Antibody Fv variants against a DUF7079 protein

Target, a DUF7079 domain-containing protein from Flavobacteriaceae: MTLNKTIERRKPIWNVISEFYLDTELQEADYDRISKTLMASGFDIEELKAMDLYEVFPVLKENLLSAAGVWNGFDENWLHEACEKVYLKRKNRFFRWKIMCYNRFLYWMRKDHWIEMENRIKMRDYNSNRCTNP

Starting Fv: VH: EVQLVQSGAEVKKPGASVKVSCKASGYTITDFVHHWVRQAPGQGLEWIGGIFLPFGMAIYRRKFQGRVTMTADTSTSTVYMELSSLRSEDTAVYYCARETYDFSLYWGQGTLVTVSS VL: DVQVTQSPSSLSASVGDRVTITCRSSQSLRDSDLNSFFSWYLHKPGKAPQLLIYEVSNLESGVPDRFSGSGSGTDFTLTISSLQPEDFATYYCMQQYGPTATFGQGTKVEIK

This is the structural model for those sequences.
Amino acid sequence: MTLNKTIERRKPIWNVISEFYLDTELQEADYDRISKTLMASGFDIEELKAMDLYEVFPVLKENLLSAAGVWNGFDENWLHEACEKVYLKRKNRFFRWKIMCYNRFLYWMRKDHWIEMENRIKMRDYNSNRCTNP
Amino acid sequence: EVQLVQSGAEVKKPGASVKVSCKASGYTITDFVHHWVRQAPGQGLEWIGGIFLPFGMAIYRRKFQGRVTMTADTSTSTVYMELSSLRSEDTAVYYCARETYDFSLYWGQGTLVTVSS
Amino acid sequence: DVQVTQSPSSLSASVGDRVTITCRSSQSLRDSDLNSFFSWYLHKPGKAPQLLIYEVSNLESGVPDRFSGSGSGTDFTLTISSLQPEDFATYYCMQQYGPTATFGQGTKVEIK
Repeated sequence: MTLNKTIERRKPIWNVISEFYLDTELQEADYDRISKTLMASGFDIEELKAMDLYEVFPVLKENLLSAAGVWNGFDENWLHEACEKVYLKRKNRFFRWKIMCYNRFLYWMRKDHWIEMENRIKMRDYNSNRCTNP
Repeated sequence: EVQLVQSGAEVKKPGASVKVSCKASGYTITDFVHHWVRQAPGQGLEWIGGIFLPFGMAIYRRKFQGRVTMTADTSTSTVYMELSSLRSEDTAVYYCARETYDFSLYWGQGTLVTVSS
Repeated sequence: DVQVTQSPSSLSASVGDRVTITCRSSQSLRDSDLNSFFSWYLHKPGKAPQLLIYEVSNLESGVPDRFSGSGSGTDFTLTISSLQPEDFATYYCMQQYGPTATFGQGTKVEIK
């Protein structure tokens, strides 16, 4: 898969994960919409969490640290450019260690969002298994 | 080469304080997390706390909260652990360790601290 | 505080034996959380602890491949497939969770 195709596949995921970094409280409808996008991506939950940690969190962690938050969403073009830069260095050992060290202190601020995603993914698997009984 | 060289053995009386040093070479200490671990005679390894120099923070195990302080001096590339209000059960070998990029520990040689009347 | 229970506390074994040591954590790694790390150390009297396994199952450079690690969730295992004379030591697991770390109590492996 070419770099351009890889980046394009990741952009919708970056967009919905970025909503975990807004000061606005997410509602049931937001979680439903986000989980549908994540499930349609073809990435498993472990990969999606890694995309958050190594591709979105490095760009947006400053919003978690700032008293002046973002309410209305991030500029999409800016977000995509920033996440692409970080994506290109995501496998560097020093970068990964440093990001993981930040995450040790900051994950609690988005942990509940990921619990909501896991629960919704489990519920859809349950419903799909019931509907697709051979 | 990466080395952690700790200060020499100490003998202290109950109620005193001890400050153990750990001089680092071969790397920049402000880029790493450093841990302190001890082993009392006949006992296992016990994590005391860590100093997260990239973040200017120290985190202590609850048992030691209020008695331990971890600091660093970047000009001498040295990290420190000070334990106050010493008791006989604080007799142990005290290790400093640098956390690697793979989240494992690279250890100093250890410092014996003996607390006796 | 996270607690890590290691078992057995000691064992006697002969050269060539398969040895298994387990650790159980009071705090799940939660396989999908990238905030927890698990490692194994060998410790001999008068020496600093030596890293064997990092990140659950990765063998440290220079460590013989008779050592292996596995596990997930709360349960982790160190296996020595064929015990050698130099393997008689005390073994410790360590879990890091967030900014804190916890060691297991240790397993002393003694010659039978």

The site is helical, with target Trp97, Met100 and Phe105 offering nonpolar surface alongside positively charged Arg93 and Arg104. Binder residues carry a VH or VL label and are numbered sequentially along each chain; all others belong to the target. Every structure and binding outcome here is computed, not measured. Each mutant is built on and compared with the baseline, the best design so far.

1. VH Ile59 rests against Phe105, and VL Gln96 grazes Arg104. Are VH p.Ile59Thr and VL p.Gln96Leu bad news for binding? Result: No, good news: predicted binding rises sharply, and this becomes the baseline. VH Thr59 only brushes Phe105, as VL Leu96 does Arg104. Elsewhere, VH Asp31 gains a salt bridge to Lys98, and VH Val33 trades Trp97 for Phe105. The gain may reflect this resettling, but neither mutation can be credited alone.

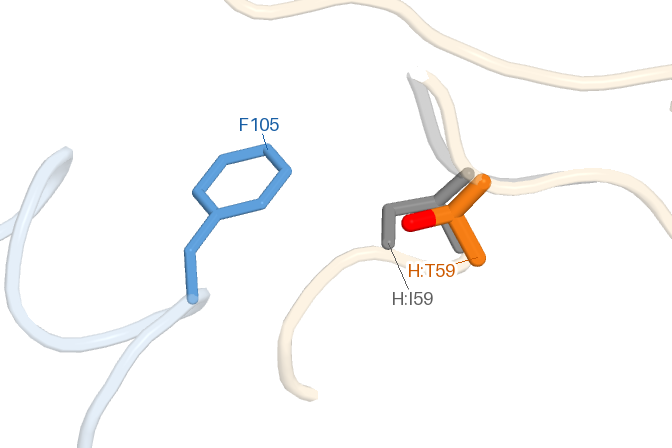
VH p.Ile59Thr near Phe105, with the old binder laid onto the new pose, the old side chain gray, the new orange and target residues blue. In every panel, a dashed line is a polar contact in that particular model; some don't hold up in repeat predictions, and the text doesn't count them.

2. VH Pro54 lies against Tyr102, and VH Glu99 forms a salt bridge with Arg104. Do VH p.Pro54Val and VH p.Glu99Trp reduce binding? Result: Yes, predicted binding drops steeply, and the baseline stays. No reliable pose emerges, so the new contacts are unknown. Replacing the arginine's charge partner with a bulky ring is a plausible cause.

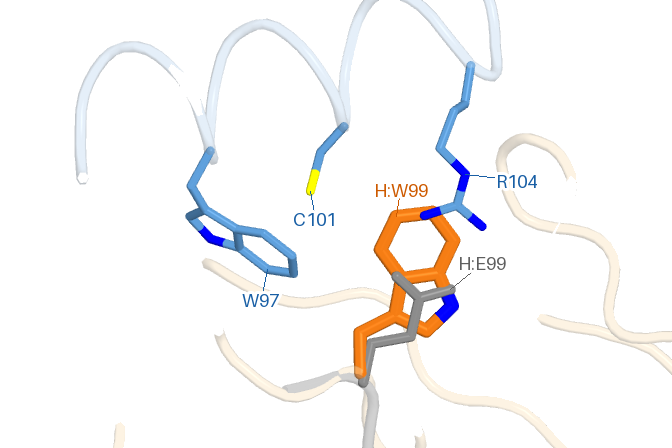
VH p.Glu99Trp laid onto the earlier pose, with Trp97, Cys101 and Arg104.

3. VL Ser32 contacts Glu46, while VL Phe37 skims Met100 and Arg104. Which bin fits VL p.Ser32Asp with VL p.Phe37Trp: stronger binder, weaker binder or no change? Result: Essentially no predicted change, so neither is kept. VL Trp37 packs against Met100 and Arg104, and VL Asp32 just reaches Lys111. Losses elsewhere, including the salt bridge from VL Arg30 to Glu118, may offset the added packing.

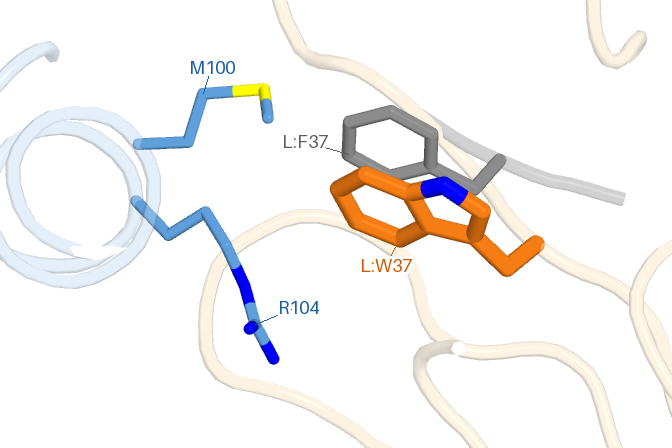
VL p.Phe37Trp beside Met100 and Arg104.

4. VL Leu96 grazes Arg104, and VL Pro99 sits on Phe105. Do VL p.Leu96Glu and VL p.Pro99Ala spell trouble? Result: Yes, predicted binding suffers badly, and both are dropped. VL Glu96 forms a salt bridge with Arg104 and VL Ala99 still meets Phe105, but VH loses contacts with Trp97, Lys98 and Phe105. The new charge pair apparently cannot make up for the rearrangement.

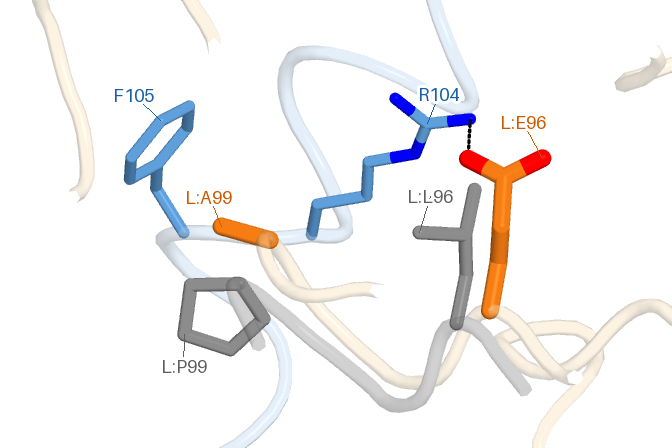
VL p.Pro99Ala and VL p.Leu96Glu with Arg104 and Phe105.

5. VH Pro54 contacts Tyr102, while VL Asn35 lightly touches Asn103, Arg104 and Tyr107. Do VH p.Pro54Gly and VL p.Asn35Phe reduce binding? Result: No, they increase predicted binding, making a new baseline. VL Phe35 packs against Arg104 and Tyr107, VH Gly54 scarcely reaches Tyr102, and VH Val33 picks up Cys101. The ring may bury more surface, or glycine may let CDR-H2 settle.

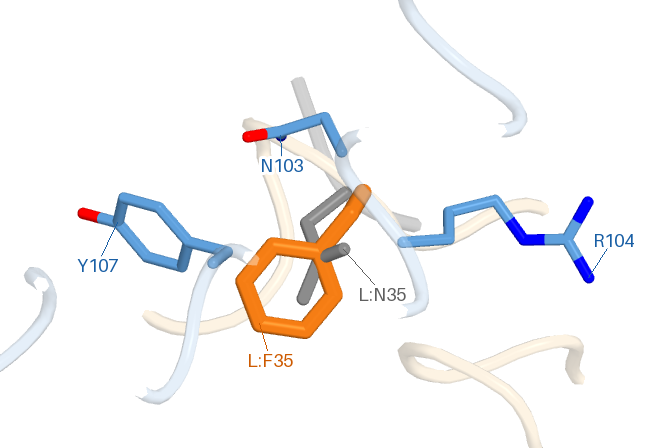
VL p.Asn35Phe among Asn103, Arg104 and Tyr107.

6. VH His35 has no lasting target contact, and VH Asp102 forms a salt bridge with Arg93. Do VH p.His35Tyr and VH p.Asp102Glu give a stronger, weaker or unchanged binder? Result: A weaker predicted binder, so the baseline stands. VH Tyr35 brushes Arg104, and VH Glu102 loses the bridge despite keeping its charge. Side-chain length may matter here, though the tyrosine could also contribute.

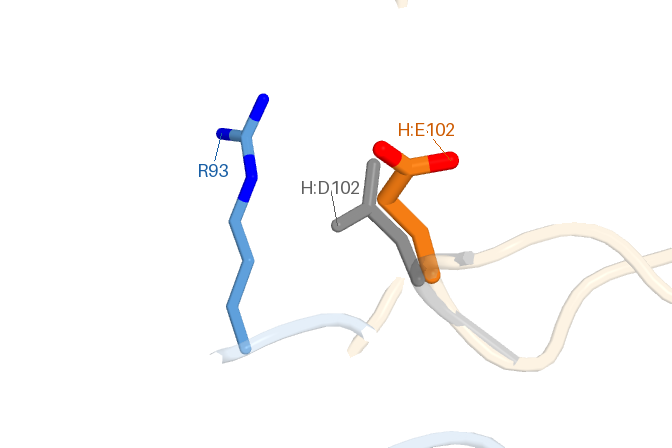
VH p.Asp102Glu with Arg93.

7. The backbone of VL Gly98 hydrogen-bonds to Arg104, and VL Pro99 rests on Phe105. Are VL p.Gly98His and VL p.Pro99Asn bad news? Result: Yes, predicted binding suffers, and neither is kept. Both interactions survive, and VL Phe35 adds Met100, so contacts do not explain the decline. Glycine and proline may help shape CDR-L3.

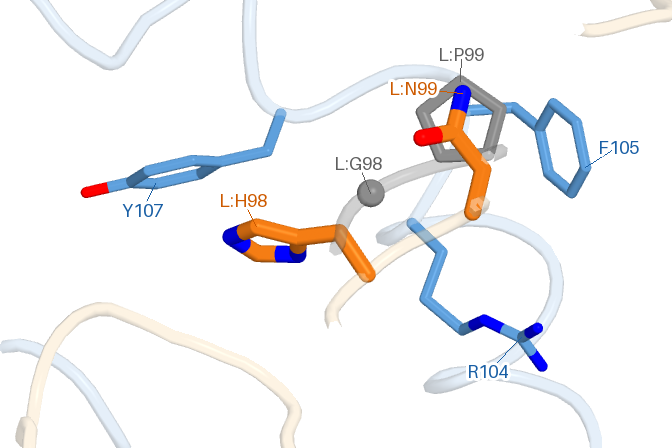
VL p.Pro99Asn and VL p.Gly98His near Arg104, Phe105 and Tyr107.

8. VL Arg30 forms a salt bridge with Glu118, and VL Gly98 bonds to Arg104 through its backbone. Do VL p.Arg30Ser and VL p.Gly98Asn reduce binding? Result: Yes, predicted binding falls far below the baseline, which stays. VL Ser30 merely grazes Glu46, and VL Asn98 skims Arg104. Losing both polar links probably outweighs new packing between VL Pro99 and Arg104.

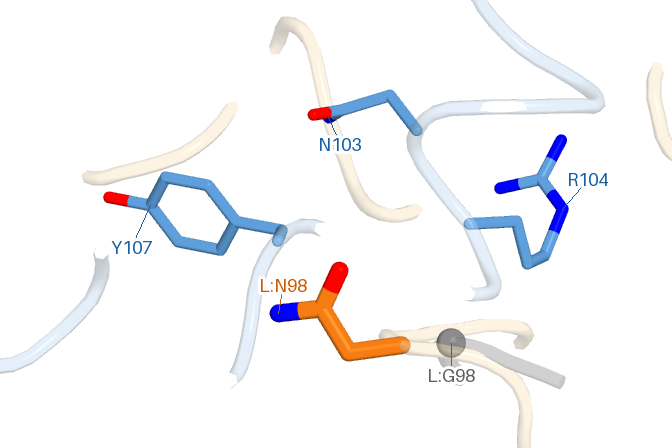
VL p.Gly98Asn beside Asn103, Arg104 and Tyr107.

9. VL Leu34 leans on Tyr107, and VL Leu96 brushes Arg104. Where do VL p.Leu34Asp and VL p.Leu96Gln belong: stronger, weaker or no change? Result: Weaker in the prediction, so both leucines stay. VL Asp34 gives up Tyr107 for a faint contact with Met100, while VL Gln96 still brushes Arg104. Nonpolar surface seems useful at one or both positions.

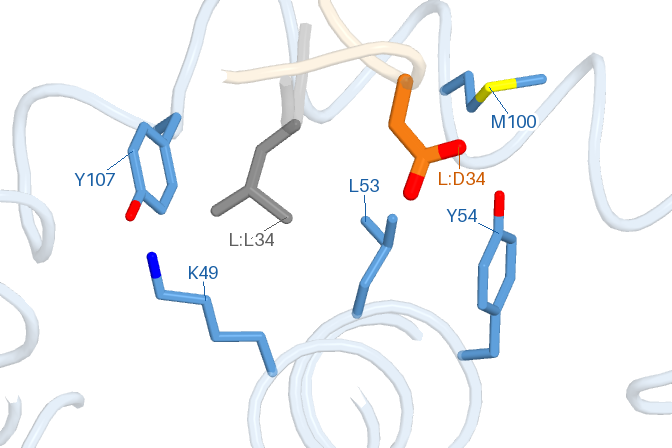
VL p.Leu34Asp with Lys49, Leu53, Tyr54, Met100 and Tyr107.

10. VH Asp31 pairs with the charge of Lys98, and VH Gly54 hardly touches Tyr102. Are VH p.Asp31Leu and VH p.Gly54Leu bad for binding? Result: Yes, modelled binding suffers, and the baseline holds. VH Leu54 packs against Lys98 and Tyr102, but VH Leu31 only grazes Trp97. The salt bridge is gone, as is the backbone hydrogen bond from VH Thr100 to Trp97, likely costing more than the packing returns.

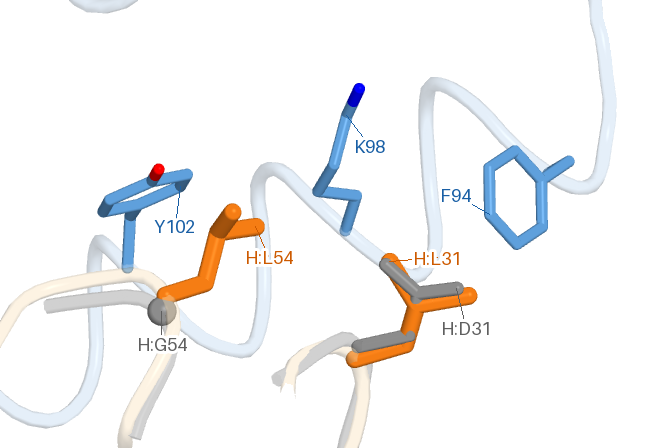
VH p.Asp31Leu and VH p.Gly54Leu near Phe94, Lys98 and Tyr102.

11. VH Val33 contacts Cys101 and Phe105, while VH Phe55 covers Leu65, Tyr102 and Leu106. Do VH p.Val33Ile and VH p.Phe55Val reduce binding? Result: No, predicted binding increases, and this mutant becomes the baseline. VH Ile33 keeps the same partners, while VH Val55 exchanges Leu65 for Phe105. Enlarging one side chain and shrinking the other may improve the fit around Phe105.

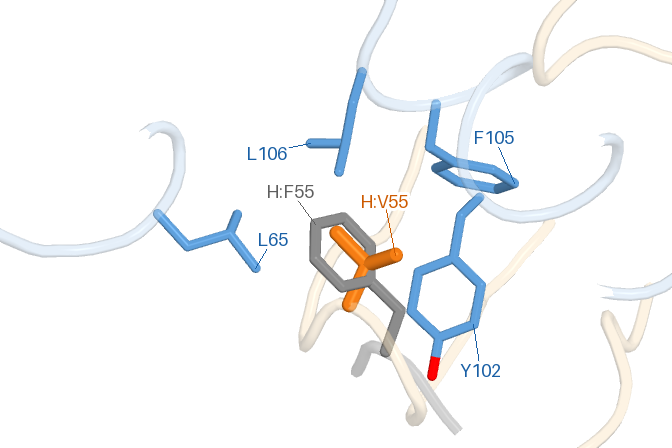
VH p.Phe55Val with Leu65, Tyr102, Phe105 and Leu106.

12. VH Phe52 spans Cys101, Tyr102 and Phe105, and VL Pro99 also meets Phe105. Which bin takes VH p.Phe52Val with VL p.Pro99Phe: stronger, weaker or no change? Result: A much weaker predicted binder, which is set aside. The pose is too uncertain to assign contacts. A gap in VH or crowding in VL could be responsible.

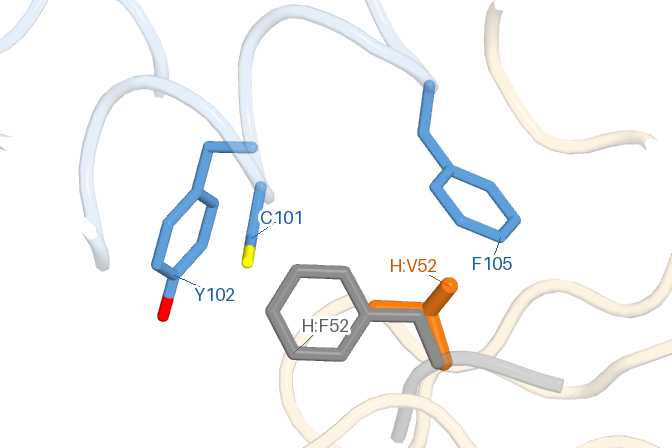
VH p.Phe52Val laid onto the earlier pose, with Cys101, Tyr102 and Phe105.

13. VH Glu99 forms a salt bridge with Arg104, against which VL Leu96 now packs. Are VH p.Glu99Tyr and VL p.Leu96Asp bad news? Result: Yes, predicted binding suffers heavily, and the baseline stays. VH Tyr99 skims Arg104, while VL Asp96 packs against it and supplies a salt bridge. An acid from VL seems a poor substitute for the one in CDR-H3.

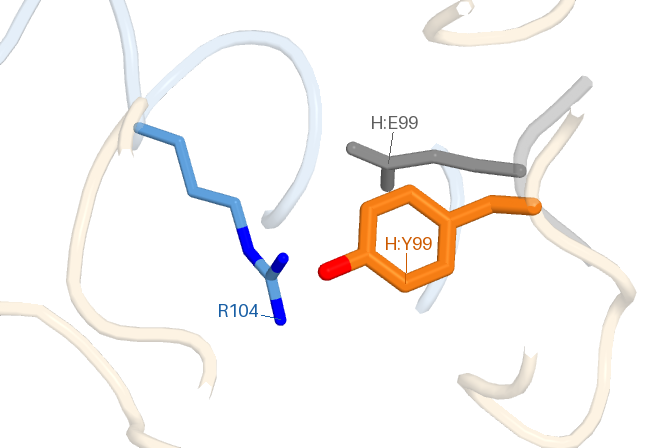
VH p.Glu99Tyr beside Arg104.

14. VH Phe52 lies across Cys101, Tyr102 and Phe105, with VL Pro99 against Phe105. Do VH p.Phe52Tyr and VL p.Pro99Gln reduce binding? Result: No, predicted binding roughly holds, though neither is carried forward. Both new residues keep the same partners. Tyrosine presumably preserves the aromatic surface, and proline appears replaceable in this pairing.

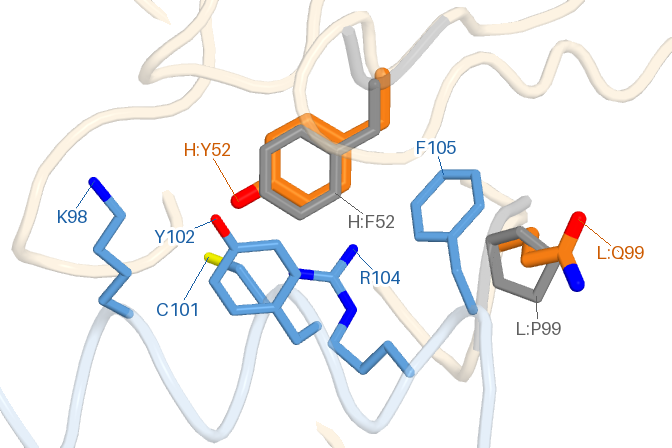
VH p.Phe52Tyr and VL p.Pro99Gln with Lys98, Cys101, Tyr102, Arg104 and Phe105.

15. VH Tyr101 contacts Phe94 and Trp97, and VL Phe35 now rests on Met100. Do VH p.Tyr101Pro and VL p.Phe35Pro make the binder stronger, weaker or no different? Result: About the same in predicted binding, so the baseline stays. VH Pro101 retains Trp97 and VL Pro35 retains Met100. The Phe94 contact and the VH Thr100 hydrogen bond to Trp97 disappear, suggesting that neither is essential.

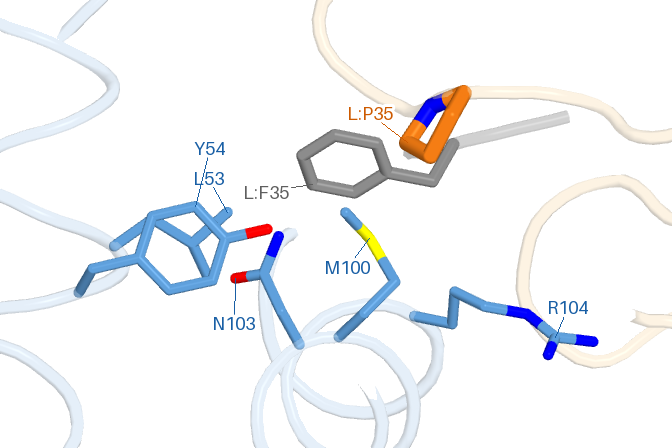
VL p.Phe35Pro among Leu53, Tyr54, Met100, Asn103 and Arg104.

The best design overall is mutant 11, with a confidently modelled interface and far stronger predicted binding than the start. It carries p.Val33Ile, p.Pro54Gly, p.Phe55Val and p.Ile59Thr in VH, and p.Asn35Phe and p.Gln96Leu in VL.

Final Fv: VH: EVQLVQSGAEVKKPGASVKVSCKASGYTITDFIHHWVRQAPGQGLEWIGGIFLGVGMATYRRKFQGRVTMTADTSTSTVYMELSSLRSEDTAVYYCARETYDFSLYWGQGTLVTVSS VL: DVQVTQSPSSLSASVGDRVTITCRSSQSLRDSDLFSFFSWYLHKPGKAPQLLIYEVSNLESGVPDRFSGSGSGTDFTLTISSLQPEDFATYYCMQLYGPTATFGQGTKVEIK

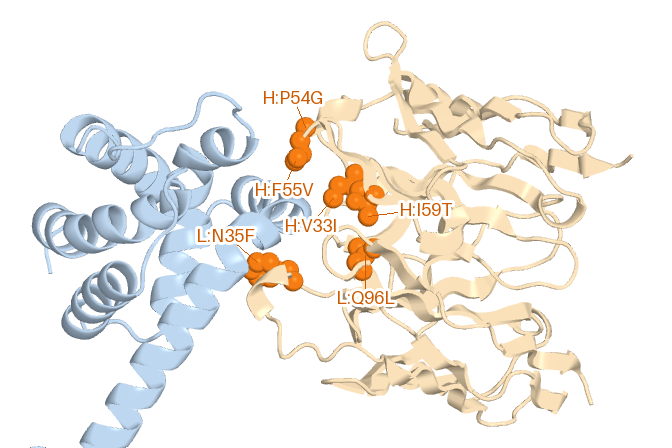
The final complex, with the target pale blue, the binder pale orange and side chains that differ from the start as orange spheres.

What does this target want from a binder? The predictions favor nonpolar packing combined with precisely placed acids. Around Cys101, Tyr102 and Phe105, they favor an aromatic ring at VH 52 with branched aliphatic residues at VH 33 and 55. VH Phe32 and VH Phe103 cover Trp97, while VL Leu34 and VL Phe35 meet Tyr107 and Met100.

The favored charge pairs are VH Asp31 with Lys98, VH Asp102 with Arg93, VL Asp33 with Lys49, and VH Glu99 with Arg104. That arginine also contacts VL Leu96 and the backbone of VL Gly98.

Because the mutations come in pairs, warnings about single positions are inferences. Still, the predictions favor avoiding aromatics at VH 99, acids at VL 96 or VL 34, a small side chain at VH 52, branched ones at VH 54, and replacements for VL Gly98.